Side-chain recognition between an antibody Fv and a chickpea dynein light chain

The target was a dynein light chain from Cicer arietinum, with the sequence: MTKTKRKKNASEDPTENPISMSPPPPSSPQRPSDPPKKIIIINADMGRDMQWEAFDISVTVFEHFSEDRTIAEEIKSEFDRIYGPTWHCIVGRNFGSFVTHKPNHFVYFYLERKAVLLFKYG

The starting binder was an antibody Fv, numbered here sequentially along each chain: VH: QVQLKQSGPGLVQPSQSLSITCTVSGFSLSSYHIHWVRQSPGKGLEWLGVIGAYGLTDYNTPFTSRLSINKDNSKSQVFFKMNSLQSNDTAIYYCARDGDSPGEGLAYWGQGTLVTVSA VL: DILLTQSPVILSVSPGERVSFSCRASQSIDNKLHWYQQRTNGSPRLLIKYATTLQSGIPSRFSGSGSGTDFTLSINSVESEDIADYYCQQTFDRPYTFGAGTKLELK

Modelled complex:
Amino acid sequence: MTKTKRKKNASEDPTENPISMSPPPPSSPQRPSDPPKKIIIINADMGRDMQWEAFDISVTVFEHFSEDRTIAEEIKSEFDRIYGPTWHCIVGRNFGSFVTHKPNHFVYFYLERKAVLLFKYG
Amino acid sequence: QVQLKQSGPGLVQPSQSLSITCTVSGFSLSSYHIHWVRQSPGKGLEWLGVIGAYGLTDYNTPFTSRLSINKDNSKSQVFFKMNSLQSNDTAIYYCARDGDSPGEGLAYWGQGTLVTVSA
Amino acid sequence: DILLTQSPVILSVSPGERVSFSCRASQSIDNKLHWYQQRTNGSPRLLIKYATTLQSGIPSRFSGSGSGTDFTLSINSVESEDIADYYCQQTFDRPYTFGAGTKLELK
């Protein structure tokens, strides 16, 4: 069967500040041999094409690496290459965040059991 | 040189499946997205979907239930399959690649595959 | 979906004249608007990317302008080889969408 990945229309968590990040919601597991991985968009100020780029890169990076720092570095490096510097990426299960970002250059989403925060600033 | 070559024309009976192979050269499928676009008298140019450099697909909403795009990077081939064709699916189907960066326009196009769905 | 409205449907001009093609978006798409030429029996050919940037290999008589919702493709001196259909396309949001096209013909 042909593998398909659907984009998820994100809705903002009404308990979270759009610019600041509360601790992430509970994670859900996924295995590489399963159906396409589920992505849950928590908050985005980013065009859908660029969001999809983040998802395309992240699915493969998560398959090849398990260390959060390495995953974040790979995603950030690809976005710098494609869209120009300076991007920042944070990957993990439990973190709070509050960042300044360029308009239309921010996405916060879950892939499997981990949160990915990706934004451009500087 | 960048080239995209598509499998030949097709006559398809109603409710049958359409399969097109897009064979690329001059670039790596692991580095570029491949889009599918069709052109029909009724709806003109219509974006159908994309398979990313890393393999993620995204389909235009009307086609999500019957379209699948796959690829084999080692063979430089992209496979387009659409099920349940009807007469209004008669069109020229194209595979196309972005320019140097994603979203900057479709710089390279296949020659097109005319698909006729008999009425 | 973002609607692109092209006008006019047909442009009839004499060789050497300046011609302009209009594309209007149903919402702001910044500069994410691209122009294509399609000759009879040919595949679309990218002319202009990001509203104003000439694609490599395209003659300098072609130019693009506009941002936001109103975009223009221009040919400053039409040649017989320019007889074709012209389409705009946006990549601001998915699904990508195209205009219905403008046919250029010679008088």

The site was largely helical. One stretch of the target presented Arg48, Asp49, Trp52, Glu53, Phe55, Asp56, Ile57 and Thr60, with Gly47 in the adjoining loop, and another supplied Glu78, Arg81, Ile82 and Tyr83. Acidic groups thus lay among aromatic and aliphatic surfaces.

At the start, the heavy-chain CDR-H2 loop lay against target Trp52 through Thr60, heavy-chain His33 and Pro102 met target Glu53, and the light-chain CDR-L3 loop faced target Arg48, Asp49 and Trp52. Each round was compared with the best design so far, called the reference. All structures and binding effects were computed, and would need confirmation by experiment.

In round 1, under heavy-chain Ser31 to Arg and Ala53 to Ser, the predicted affinity moved upward. Ser31, in CDR-H1, had made no steady contact, whereas arginine reached target Glu78 to form a salt bridge and packed against target Arg81 despite their like charges. In CDR-H2, Ala53 had only grazed target Asp56, but with serine the backbone hydrogen-bonded to it as the pose shifted. Either new polar contact could have helped, and both mutations entered the reference.

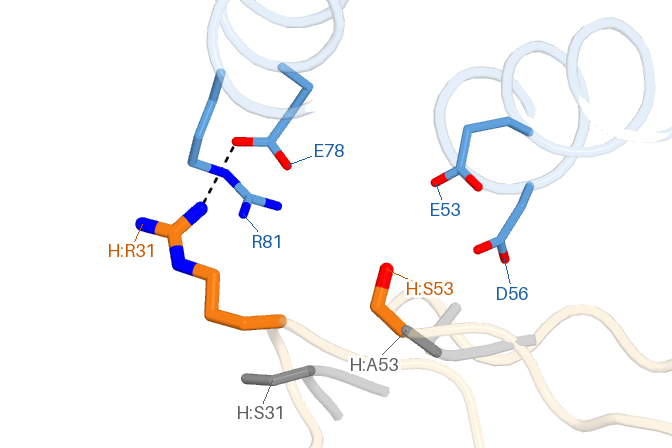
Heavy-chain Ser31 to Arg and Ala53 to Ser near target Glu53, Asp56, Glu78 and Arg81, with old side chains gray, new ones orange and target residues blue. Here and below, any dashes link polar atoms that lie close in one sampled model; the text counts only contacts that most of the models share.

In round 2, when heavy-chain His33 was changed to Asn, predicted binding went up sharply. This CDR-H1 histidine had packed on target Trp52 and hydrogen-bonded to target Glu53, and asparagine kept only the hydrogen bond. The pose shifted, bringing heavy-chain Pro102 against Glu53 and breaking the salt bridge of heavy-chain Arg31. The contacts alone did not explain so large a gain, although a compact amide may have served the carboxylate while letting the loops settle better. Asn33 was carried forward.

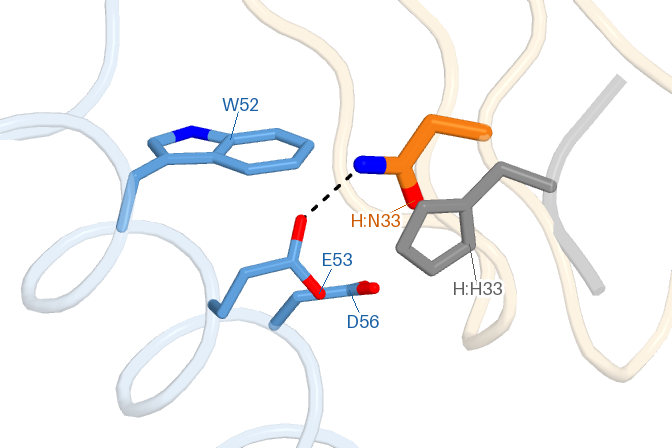
Heavy-chain His33 to Asn beside target Trp52, Glu53 and Asp56.

For heavy-chain Ser53 to Arg, in round 3, the prediction was essentially unchanged from the reference. Arginine kept the backbone bond to target Asp56, added a salt bridge to target Glu53 and packed on target Ile82. In the shifted pose, heavy-chain Asp58 and light-chain Arg94 also reached target Ser33 and Pro32, respectively. However, the new charge lay near target Arg81, and repulsion or the cost of desolvation may have offset these additions. Ser53 stayed.

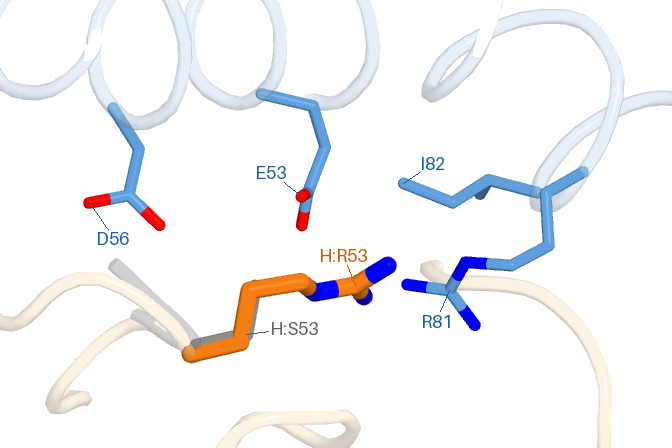
Heavy-chain Ser53 to Arg among target Glu53, Asp56, Arg81 and Ile82.

According to the model, heavy-chain Gly52 to His with Pro102 to Asp greatly decreased binding in round 4. Gly52 had lain at the edge of contact with target Trp52 and Asp56, while Pro102, in CDR-H3, had packed on target Glu53, Ile82 and Tyr83. The variant could not be placed reliably, so its contacts were unknown. Histidine may have lacked room, or aspartate may have suited a partly nonpolar, partly acidic patch poorly. Neither was kept.

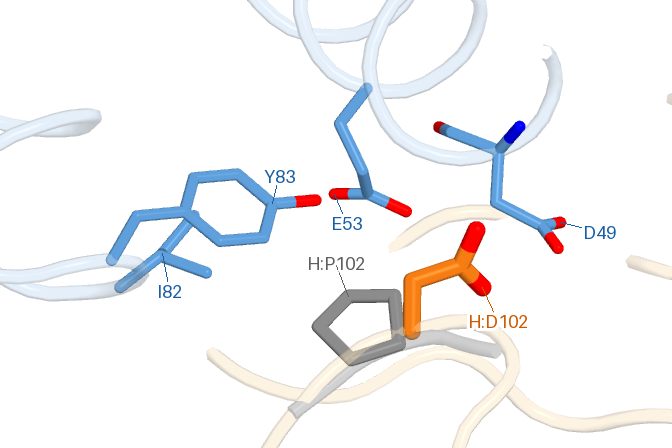
Heavy-chain Pro102 to Asp, laid onto the earlier pose, with target Asp49, Glu53, Ile82 and Tyr83.

Round 5 assessed heavy-chain Arg31 to Asp with Leu56 to Tyr, and the variant was predicted to bind far less strongly than the reference. Aspartate gave up the packing on target Arg81 and merely brushed target Arg6 in an altered pose. Tyrosine retained the leucine's contacts with target Trp52, Phe55 and Asp56 and added target Ile39 and Val59. An acid near target Glu78 or a bulky ring that displaced CDR-H2 could have been responsible, and both were discarded.

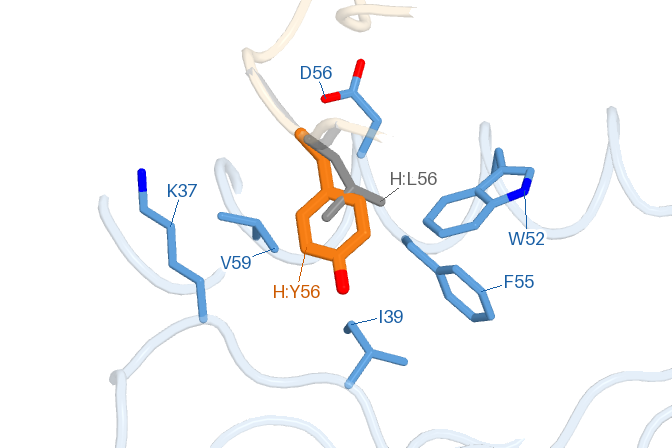
Heavy-chain Leu56 to Tyr, with the old binder laid onto the new pose, near target Ile39, Trp52, Phe55, Asp56 and Val59.

Under heavy-chain Ser53 to Val and Gly55 to Ser, in round 6, the computed affinity fell. Valine preserved the backbone bond from position 53 to target Asp56, but the corresponding bond from position 55 disappeared, as did that from heavy-chain Tyr54 to target Thr60. Together the mutations apparently disturbed the loop geometry that aimed these main-chain groups at the helix. The reference stood.

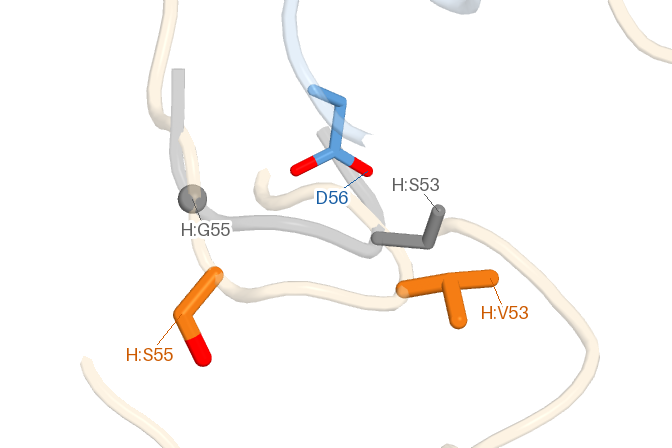
Heavy-chain Ser53 to Val and Gly55 to Ser beside target Asp56.

With heavy-chain Tyr54 to Val in round 7, predicted binding dropped steeply. The tyrosine had packed on target Asp56, Ile57, Thr60 and Glu78, hydrogen-bonded to Glu78, and bonded through its backbone to Asp56 and Thr60. Valine only packed on target Val59 and Thr60, and heavy-chain Gly55 lost its bond to Asp56 as the pose moved. A long ring with a polar tip evidently bridged the two helical stretches as a short branched side chain could not. Tyr54 was retained.

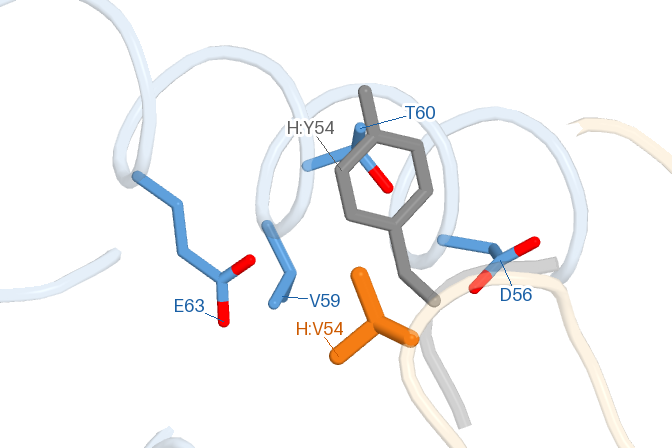
Heavy-chain Tyr54 to Val, with the old binder laid onto the new pose, near target Asp56, Val59, Thr60 and Glu63.

For heavy-chain Asp58 to Glu with Ser101 to Ile, in round 8, the prediction improved on the reference. Asp58 had packed on target Trp52, and glutamate, longer by a methylene, added a hydrogen bond to it in a shifted pose. In CDR-H3, Ser101 had scarcely reached target Ile82, whereas isoleucine laid a nonpolar surface against target Tyr83. Both changes suited their aromatic partners, though their shares of the gain were not separated. The pair became part of the reference.

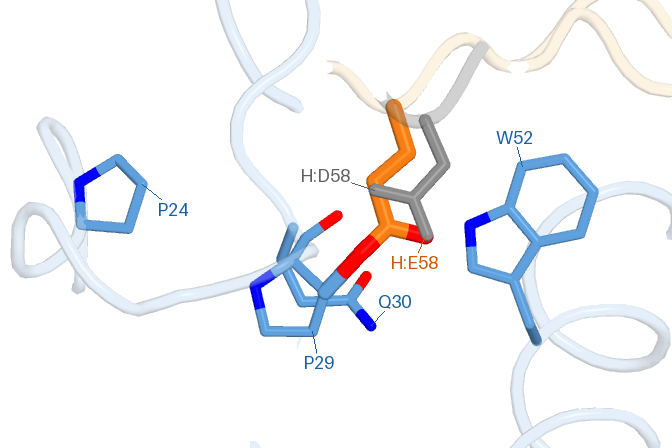
Heavy-chain Asp58 to Glu with target Trp52, Pro24, Pro29 and Gln30.

In round 9, according to the model, heavy-chain Val50 to Leu with light-chain Phe92 to Trp left binding about the same. Leucine packed on target Trp52 as valine had, and tryptophan, like phenylalanine, made only glancing contact with target Arg48. The pose shifted, but the larger side chains found no new partners. Neither was adopted.

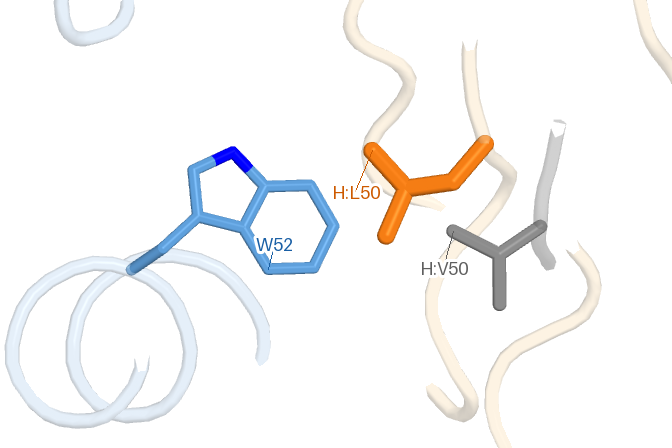
Heavy-chain Val50 to Leu against target Trp52.

Round 10 tested heavy-chain Gly52 to Pro with light-chain Thr91 to Val, and the variant was expected to bind much more weakly than the reference. Gly52 had made only marginal contact with target Trp52 and Asp56, as had Thr91 with target Asp49. Again no dependable pose emerged. Both replacements of Gly52 had ended this way, suggesting a need for its small size or backbone freedom, although each came with a second mutation. The pair was dropped.

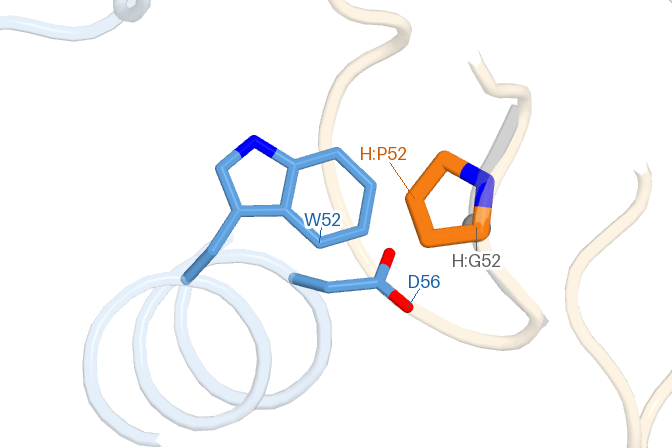
Heavy-chain Gly52 to Pro, laid onto the earlier pose, with target Trp52 and Asp56.

Under heavy-chain Ser53 to Asn and Leu56 to Arg, in round 11, the modelled affinity moved downward. Both positions kept their backbone bonds to target Asp56, and arginine packed on target Trp52, Phe55 and Asp56 as leucine had. The pose shifted, but the contacts offered no clear explanation. Placing a charge against aromatic surface without gaining a salt bridge was one possible cost. The reference was unchanged.

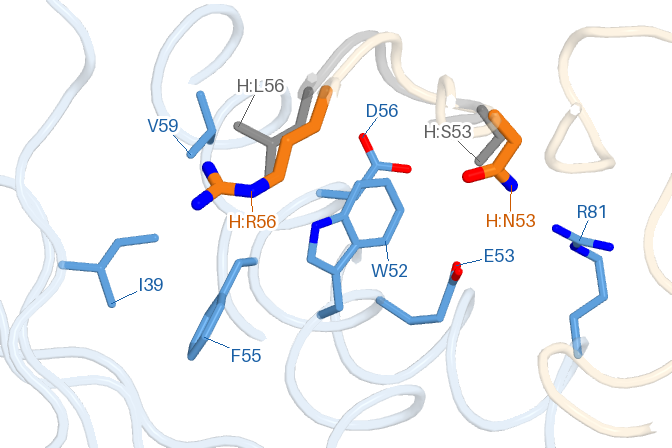
Heavy-chain Leu56 to Arg and Ser53 to Asn near target Trp52, Glu53, Phe55, Asp56 and Arg81.

When heavy-chain Gly103 to Glu and light-chain Tyr96 to Leu were made in round 12, predicted binding went down markedly. Gly103, in CDR-H3, had hardly met target Asp49, and glutamate now pressed a second carboxylate against it in a changed pose. Leucine, lacking a hydroxyl, lost the hydrogen bond that Tyr96 had made to the same aspartate. Both plausibly worsened the surroundings of Asp49, and neither was kept.

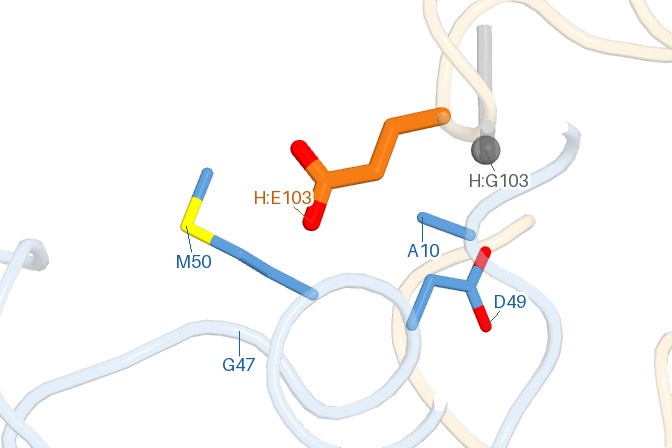
Heavy-chain Gly103 to Glu, with the old binder laid onto the new pose, near target Gly47, Asp49 and Met50.

For heavy-chain Gly103 to Arg alone, in round 13, the prediction was far weaker than for the reference. Arginine packed on target Asp49 and Met50 and the pose shifted, but no salt bridge formed despite the complementary charge. This pointed to limited space or a need for glycine's backbone flexibility, more than to charge. Gly103 stayed.

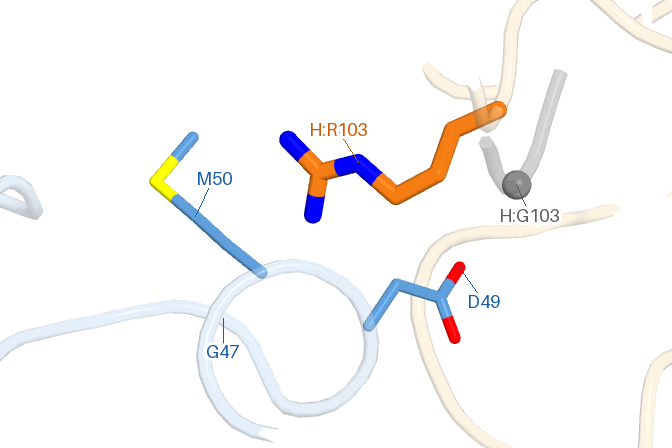
Heavy-chain Gly103 to Arg beside target Gly47, Asp49 and Met50.

According to the model, heavy-chain Gly103 to Tyr with light-chain Thr91 to Gly strongly decreased binding in round 14. Tyrosine packed on target Asp49, Trp52 and Glu53 and hydrogen-bonded to Glu53, while position 91 remained barely in contact with Asp49. The shifted pose even moved heavy-chain Asp98 away from the like charge of Glu53. These apparently favorable changes did not explain the loss, but it agreed with the other bulky replacements of Gly103. Both mutations were set aside.

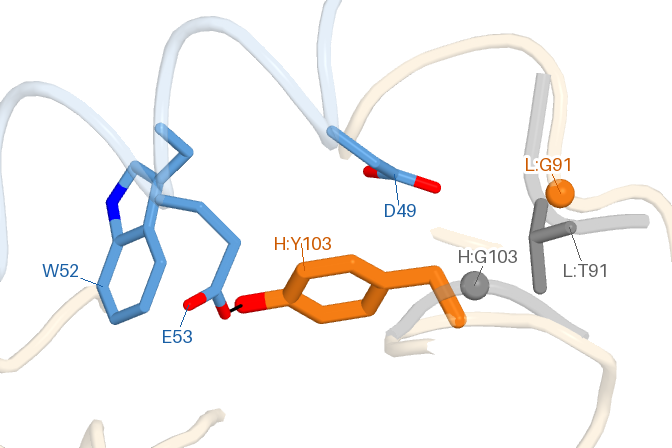
Heavy-chain Gly103 to Tyr and light-chain Thr91 to Gly with target Asp49, Trp52 and Glu53.

Round 15 examined heavy-chain Gly55 to Tyr, and the variant was predicted to bind about as strongly as the reference. The backbone bond to target Asp56 survived, and the ring packed on target Pro25, outside the main site. Position 55 therefore did not strictly require glycine, and keeping its main-chain bond may have mattered more than side-chain size. The mutation was not carried forward.

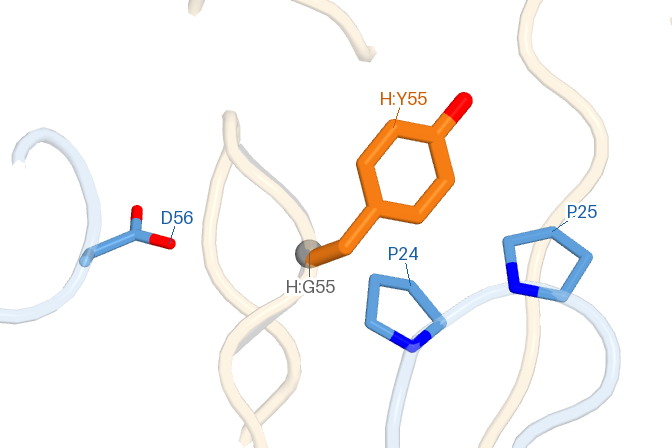
Heavy-chain Gly55 to Tyr, with the old binder laid onto the new pose, near target Pro24, Pro25 and Asp56.

Under heavy-chain Glu58 to Val, in round 16, the predicted affinity scarcely moved. Valine gave up both the packing and the hydrogen bond with target Trp52 and met target Pro32 instead. In the shifted pose, heavy-chain Val50 left Trp52 and heavy-chain Tyr54 lost its bond to target Glu78, while heavy-chain Trp47 and Leu56 and light-chain Arg94 gained packing on target Pro32 or Pro36. These contacts may have compensated, so the glutamate appeared replaceable, but the reference kept it.

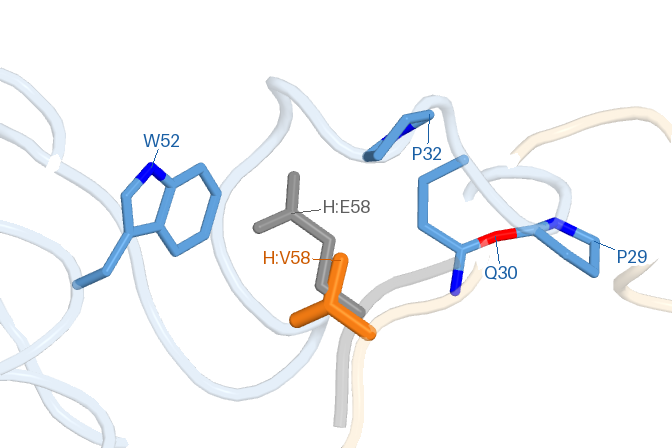
Heavy-chain Glu58 to Val with target Pro29, Gln30, Pro32 and Trp52.

The best design overall was that of round 8, carrying heavy-chain Ser31 to Arg, His33 to Asn, Ala53 to Ser, Asp58 to Glu and Ser101 to Ile. It was predicted to bind far better than the starting Fv, through a confidently modelled interface in which Arg31 again paired with target Glu78.

Its sequence was: VH: QVQLKQSGPGLVQPSQSLSITCTVSGFSLSRYNIHWVRQSPGKGLEWLGVIGSYGLTEYNTPFTSRLSINKDNSKSQVFFKMNSLQSNDTAIYYCARDGDIPGEGLAYWGQGTLVTVSA VL: DILLTQSPVILSVSPGERVSFSCRASQSIDNKLHWYQQRTNGSPRLLIKYATTLQSGIPSRFSGSGSGTDFTLSINSVESEDIADYYCQQTFDRPYTFGAGTKLELK

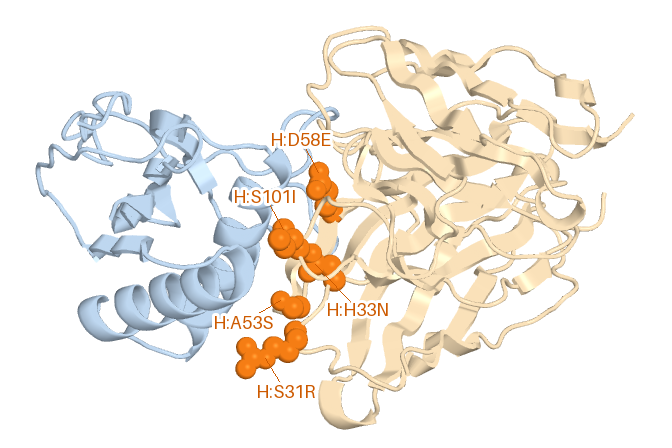
The final complex, with the target pale blue, the binder pale orange and the side chains that differ from the start as orange spheres.

The predictions favored a binder that supplied hydrogen-bond donors to the target's carboxylates and fitted closely against its aromatic surfaces. The clearest heavy-chain preferences were a large, polar-tipped aromatic at position 54, between target Asp56 and Glu78, a compact amide at 33 facing target Glu53, and glycine at 103 beside target Asp49. Heavy-chain positions 53 to 56 held target Asp56 through their backbone, with nonpolar Val50 and Leu56 covering target Trp52. Heavy-chain Arg31 with Ser53, and Glu58 with Ile101, were favored as pairs, with Ile101 and Pro102 covering target Tyr83 and Ile82. Light-chain Asp93 paired with target Arg48, and light-chain Arg94 and Tyr96 held target Asp49, although none was tested alone.

The predictions argued against shrinking heavy-chain Tyr54 or adding bulk at heavy-chain 103. On the weaker evidence of paired mutations, they also disfavored replacing heavy-chain Gly52 or Leu56, placing acids at heavy-chain 31 or 102, and removing light-chain Tyr96. Additional contacts were not enough in themselves, and several variants that gained them were predicted to bind no better, or much worse.